Designing a small binder for a DUF4406 domain-containing protein

How can one small protein suit a surface where oily rings sit beside charged groups? The target, a DUF4406 domain-containing protein, presents tryptophan, tyrosine and phenylalanine among arginine, lysine and histidine. Covering the rings generally pays, while burying a charge without a partner costs energy.

Target sequence: MMEKKEEKKVCCICGKEYEGYGYNPFPVKEEGCCCQSCNYSVVVPERWERHKAYQRGEATGAGKVYISGAIAHYDMDERKEAFSRAEEELKAQGYDPVNPFRNGLPDEAHWRAHMRADIALLLACDYIYMLKDWELSKGAKLELDVASSCGIKVLFE

Starting binder, a helical protein of 85 residues: LNPYEKKLSDGELVEEMGFVVKMLAMQVKQLGDPELAKELNAIVALYNEAVEQLKKGKVDYKLAEEIFDRQYNLDEKIEAKKAAQ

Backbone model:
């Protein structure tokens, strides 16, 4: 009955071994446990910084997700509806969706202007969300390539 | 509360409040402004209430929101005073 346990945890933030309570690293890390030192010097300060950003209207909570999919050569109203459905689904999961139909440009703006604006929105995001029809779109394929090259995480519908 | 804070336990929320109280107290002490100190003391009283609520098992989020809002406003006042230097 008397086993000597040498269970040590590895901090998901600093990588050092520690003993005792495993702290919640959210939102610095989505999973894992962190040591007390990282909790008070990294995680809790980051929670406060994000609180202040939220109060200033600079950020929402779970992470920004750029919605990517086919637009050209499709019915525009149906495409707007598909992106809006994705937006609602992502909000329900706790994300901050970024819908390129609201990139600040009029619909009649040249497609290159839209592409530049949309890439800028994508680069500010944590995730790219690929709609099922993305393989039919040169723009969505380009956006996926940009996201992958820049370390933006990929989600598929 | 913001979406990140909504995913936290009551204990983790109070932990954040306490961190901010300590940070603000240091800055208020350095500035020596009695109006800022008065507001800090009011925030500490609310924080102590949240700690007592946590011991009873649940923190009222109207109280949590009031604490965070006042902490944010005090932080902004501190930054404004520092910019005026």

All structures and verdicts here come from computation, with no affinity measured. Each design makes swaps in the current lead, initially the starting binder, and is compared with it. Only an improvement replaces the lead.

1. What does N2H+V20A do, given that binder N2 rests on target Y54 and binder V20 on target W48? The pair is predicted to be harmless, with no real gain, and is not kept. H2 only grazes target H51, but A20 still reaches W48. Binder M23 leaves that ring as binder E16 joins it, so the changes may roughly cancel.

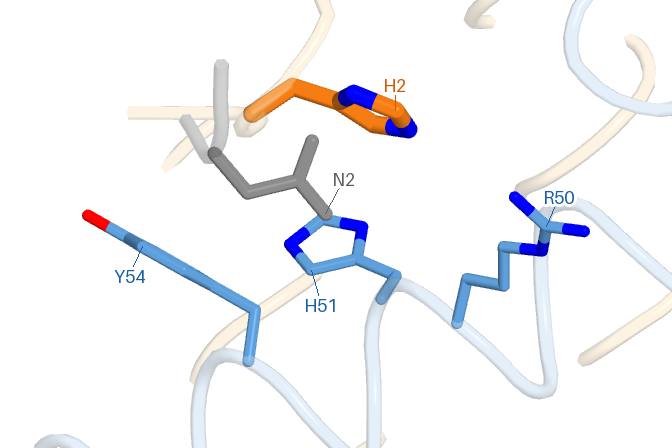
Close-up of N2H with target R50, H51 and Y54, showing the old side chain in gray, the new in orange and target residues in blue. These views use one predicted model apiece and draw its polar contacts as dashes; a bond that most other predictions lack is treated as absent in the text.

2. Binder K7 lies against target F26, and binder Y72 spans target K52, Q55 and R56, so how does K7M+Y72H fare? It is predicted to be very harmful, leaving no reliable binding arrangement. Histidine may be too small to cover those three long side chains, though K7M could also be responsible.

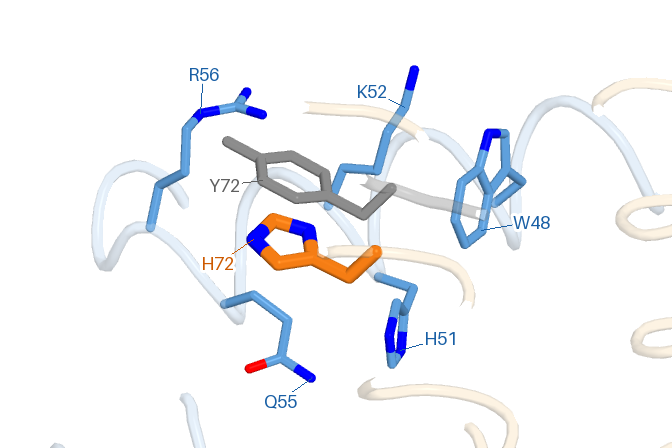
Close-up of Y72H with target W48, H51, K52, Q55 and R56.

3. What follows from V20I+F68Y, which enlarges the binder residues touching target W48 and H51, respectively? The prediction is that it is harmful. Both new residues keep their partners, but binder F19 shifts from target P45 and W48 toward Y40, and binder E15 loses its hydrogen bond to target N39. Despite some gains, including a salt bridge from binder E16 to target R47, the added bulk seems to unsettle nearby packing.

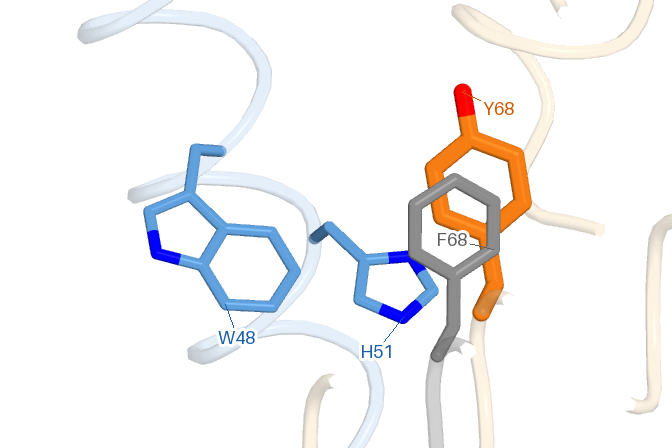
Close-up of F68Y with target W48 and H51.

4. How does D69T+Y72E turn out, where binder D69 hydrogen-bonds to target Q55 and binder Y72 covers target K52, Q55 and R56? These swaps are predicted to be severely harmful, and no dependable complex emerges. Glutamate looks suited to lysine and arginine, but it lacks the flat face of tyrosine. Both replacements of Y72 point to a need for its broad ring, although neither is tested alone.

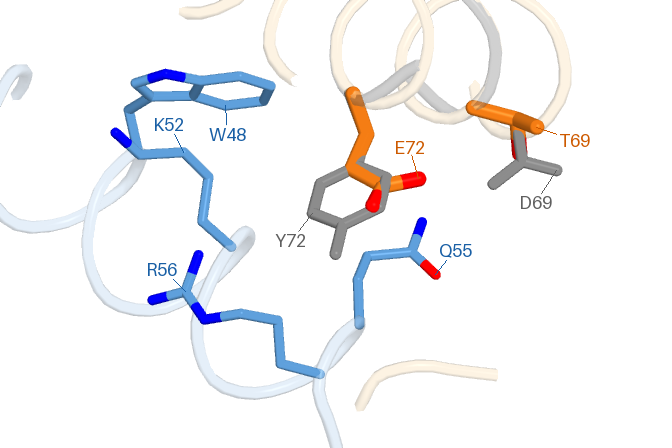
Close-up of Y72E and D69T, laid onto the earlier pose, with target W48, K52, Q55 and R56.

5. Binder E5 hydrogen-bonds to target H51 and binder E16 leans on target R47, so what comes of E5Q+E16R? The design is predicted to be very harmful to binding, and the model cannot place it with confidence. Removing two negative charges and setting an arginine beside R47 plausibly creates repulsion.

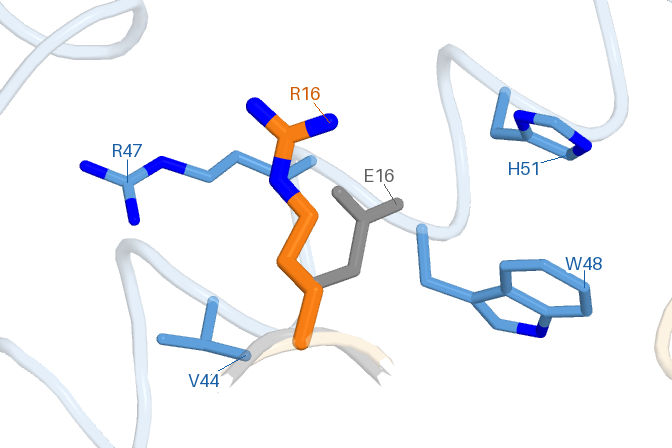
Close-up of E16R, laid onto the earlier pose, with target V44, R47, W48 and H51.

6. What happens with L1I+V20F, when binder L1 merely brushes target Y54 and binder V20 sits on target W48? Here the swaps are predicted to be highly harmful, with no trustworthy docking. Crowding by phenylalanine is a likely cause, since alanine is tolerated at position 20 and isoleucine appears in a poorer design. L1I may also contribute.

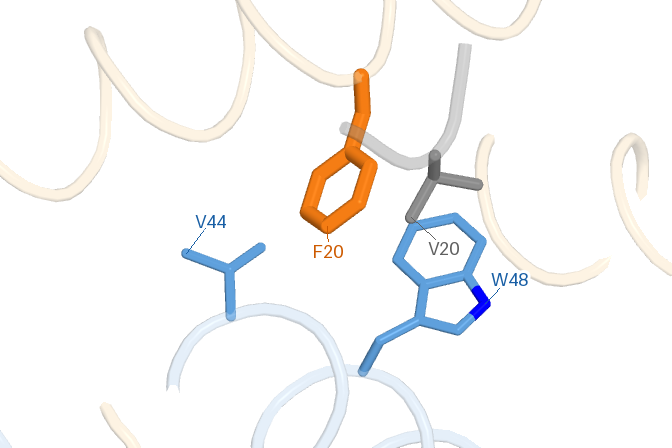
Close-up of V20F with target V44 and W48.

7. Binder P3 touches target Y54 and G61, and binder Y4 touches target F26, P27, R50 and G61, so what is the effect of P3L+Y4Q? It is predicted to be harmful. L3 finds no lasting partner and Q4 retains only F26, while binder D75 gains target W48 and binder F19 loses it. Polar glutamine probably fills the largely nonpolar patch poorly, and losing proline may loosen the start of the first helix.

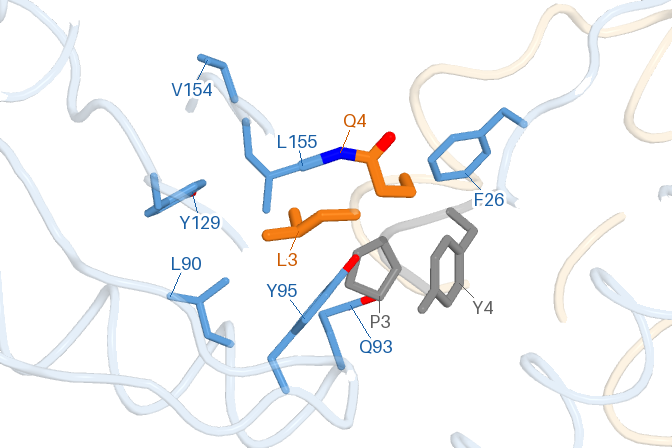
Close-up of Y4Q and P3L, with the old binder laid onto the new pose and target residues including F26, Y129, V154 and L155.

8. What about Y4L+D75S, which replaces that same binder tyrosine and an aspartate salt-bridged to target K52? The combination is predicted to be helpful and becomes the current lead. L4 keeps target F26, P27 and R50 and trades G61 for A62, while S75 only skims target W48 and K52. Leucine seems to supply enough nonpolar surface, and the salt bridge appears dispensable. The contacts do not show which swap brings the gain.

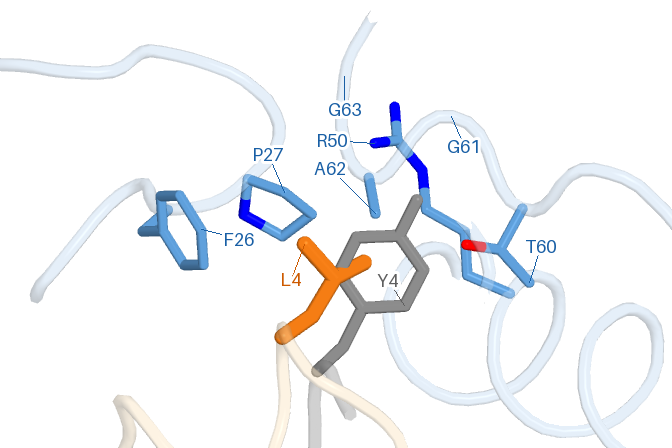
Close-up of Y4L with target F26, P27, R50, G61 and A62.

9. With binder L4 nestled against target F26, P27, R50 and A62, and binder E76 just reaching target R56, how does L4M+E76W do? The verdict is that it is predicted to be very harmful, with no credible bound structure. Flexible methionine may fit less snugly than leucine, or tryptophan may be a bulky, uncharged misfit beside R56.

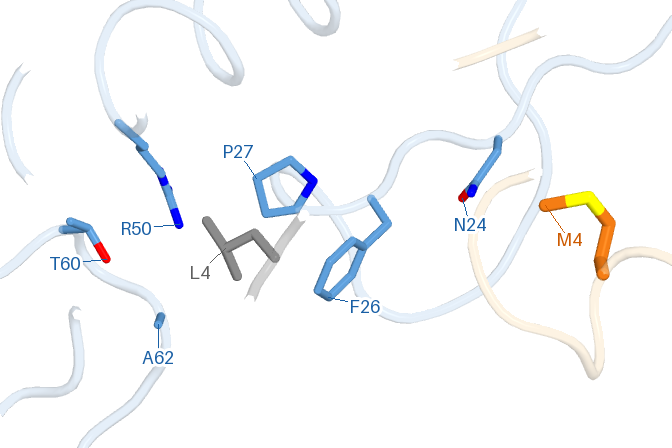
Close-up of L4M, laid onto the earlier pose, with target F26, P27, R50 and A62.

10. Where does E16P+S75A lead, given that binder E16 contacts target R47 and binder S75 lightly meets target W48 and K52? The pair is predicted to be severely harmful, and the binder's placement becomes uncertain. Proline is the likelier cause, because it cannot donate the backbone hydrogen bond that the second helix needs.

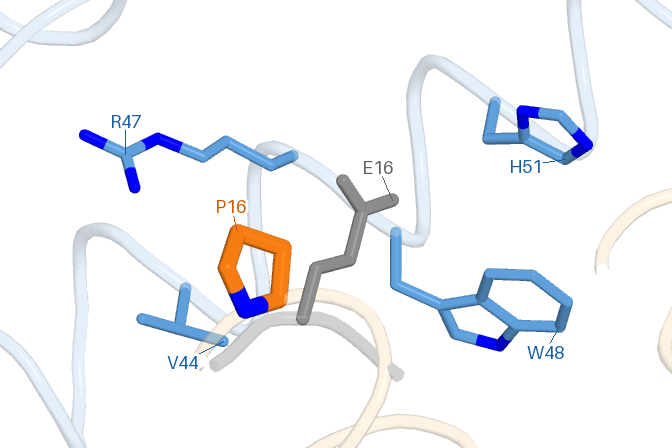
Close-up of E16P, laid onto the earlier pose, with target V44, R47, W48 and H51.

11. What does L1I+L4M bring, changing the binder leucine that brushes target Y54 and the one beside target F26, P27, R50 and A62? Though chemically mild, it is predicted to be very harmful, and no reliable complex forms in the model. L4 has more contacts to lose, but each swap also appears in another poor design, so the cause stays unresolved.

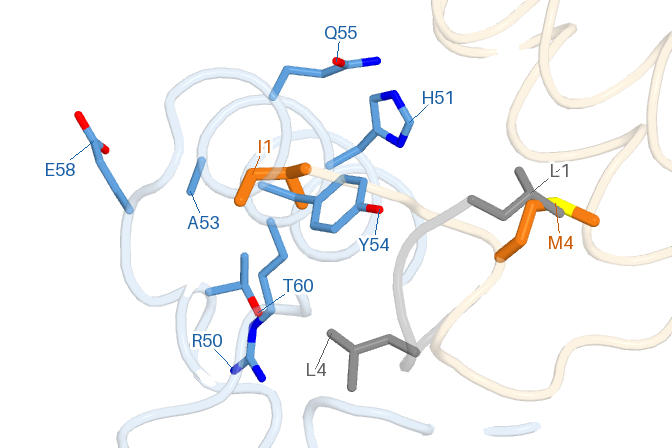
Close-up of L4M and L1I, laid onto the earlier pose, with target R50, H51, Y54 and T60.

12. Binder N2 lies on target Y54 and binder E16 on target R47, so what results from N2D+E16L? This design is predicted to be helpful, and it takes over as the current lead. D2 keeps Y54 and adds a hydrogen bond to target H51, while L16 covers both R47 and target W48. Binder L4 loses target A62, but binder N73 now hydrogen-bonds to the backbone of target I152 and V154. Leucine probably suits the tryptophan and the hydrocarbon stem of arginine, although D2 may share the credit.

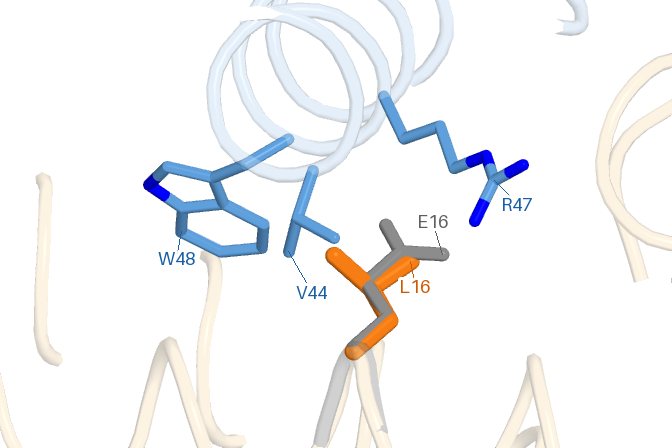
Close-up of E16L, with the old binder laid onto the new pose and target V44, R47 and W48.

13. How does L8I+N73Q fare, with binder L8 against target R47 and binder N73 bonded to the backbone of target I152 and V154? It is predicted to be highly harmful. I8 still meets R47, but Q73 has no stable contact and the binder shifts. Binder E5 loses target H51, and binder E76 loses the salt bridge it makes to target R56 in the lead. Glutamine's extra carbon may misplace the amide, though isoleucine could also drive the shift.

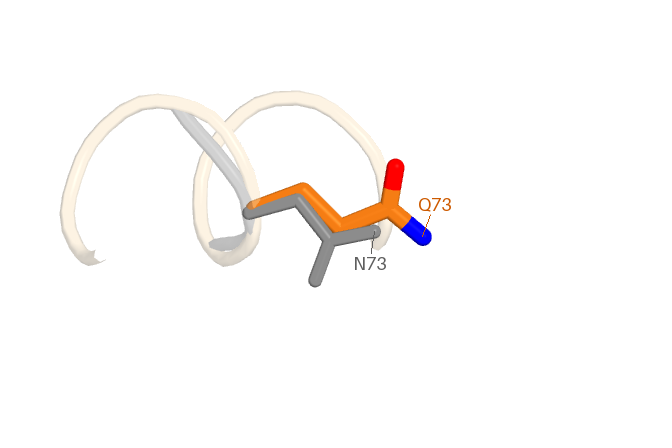
Close-up of N73Q, with the old binder laid onto the new pose.

14. What does E15D+E76Q do, when binder E15 hydrogen-bonds to target N39 and Y40 and pairs with R47, and binder E76 pairs with target R56 and touches V154 and F156? Together the swaps are predicted to be very harmful, leaving no convincing docked model. Aspartate may be too short for the network at position 15, and glutamine cannot form a salt bridge.

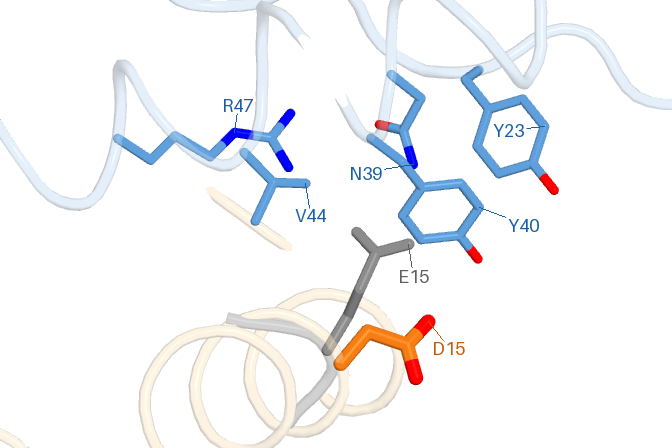
Close-up of E15D, laid onto the earlier pose, with target Y23, N39, Y40, V44 and R47.

15. Binder E5 bonds to target H51 and binder V20 rests on target W48, so what follows from E5K+V20I? Once more the swaps are predicted to be severely harmful. Neither new residue holds a steady contact, and the binder moves. Binder E15 loses target V44 and its salt bridge to R47, and binder M23 leaves W48. Reversed charge near a basic surface and crowding at position 20 are both plausible causes.

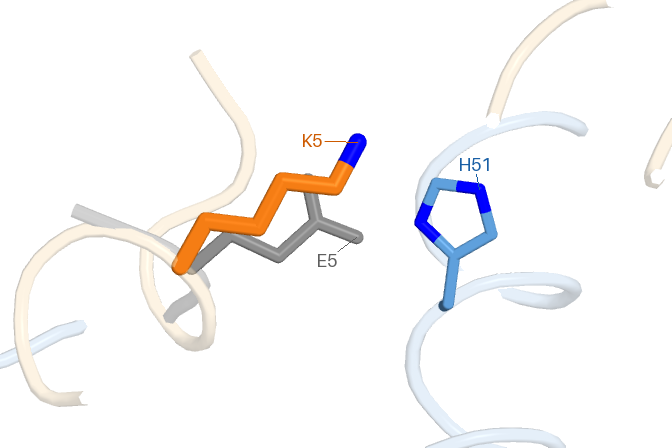
Close-up of E5K, with the old binder laid onto the new pose and target H51.

16. What comes of Q71H+E76K, where binder Q71 touches target W48 and binder E76 meets target R56, V154 and F156? The change is predicted to be very harmful, and the model finds no secure placement. Lysine would turn attraction to R56 into repulsion, and histidine may fit W48 poorly.

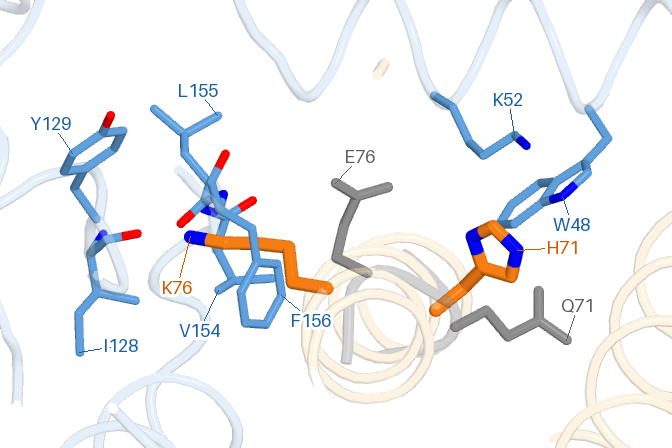
Close-up of E76K and Q71H, laid onto the earlier pose, with target W48, K52, V154, L155 and F156.

The best design overall is design 12, which carries N2D+Y4L+E16L+D75S and is predicted, with a confidently modelled interface, to improve on the start.

Final binder: LDPLEKKLSDGELVELMGFVVKMLAMQVKQLGDPELAKELNAIVALYNEAVEQLKKGKVDYKLAEEIFDRQYNLSEKIEAKKAAQ

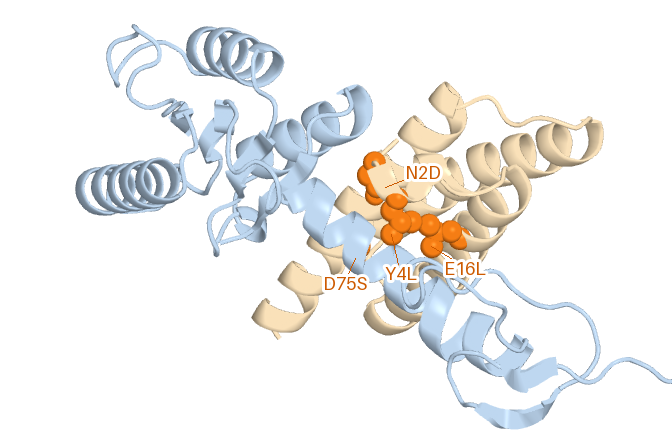
The final complex, with the target in pale blue, the binder in pale orange and side chains that differ from the start as orange spheres.

What does this target want from a binder? Because the swaps come in pairs, single-position preferences remain inferences. The predictions favor nonpolar side chains of moderate size: leucine at binder position 4 against target F26 and P27, leucine at 16 across target R47 and W48, and a small residue at 20. Binder F19 covers target V44 and P45, and binder Y72 lays a broad ring across target K52, Q55 and R56.

Around this packing, they favor well-placed polar groups: binder D2 and E5 at target H51, binder E15 at target N39, Y40 and R47, binder N73 at the backbone of target I152 and V154, and binder E76 at target R56. Serine suffices at binder position 75.

The predictions argue against positive charge at binder positions 5, 16 and 76, added bulk at 20, proline within the second helix, and replacing Y72. Even conservative swaps at 4, 15 and 73 appear in much poorer designs, so shape and reach seem to matter alongside chemical class.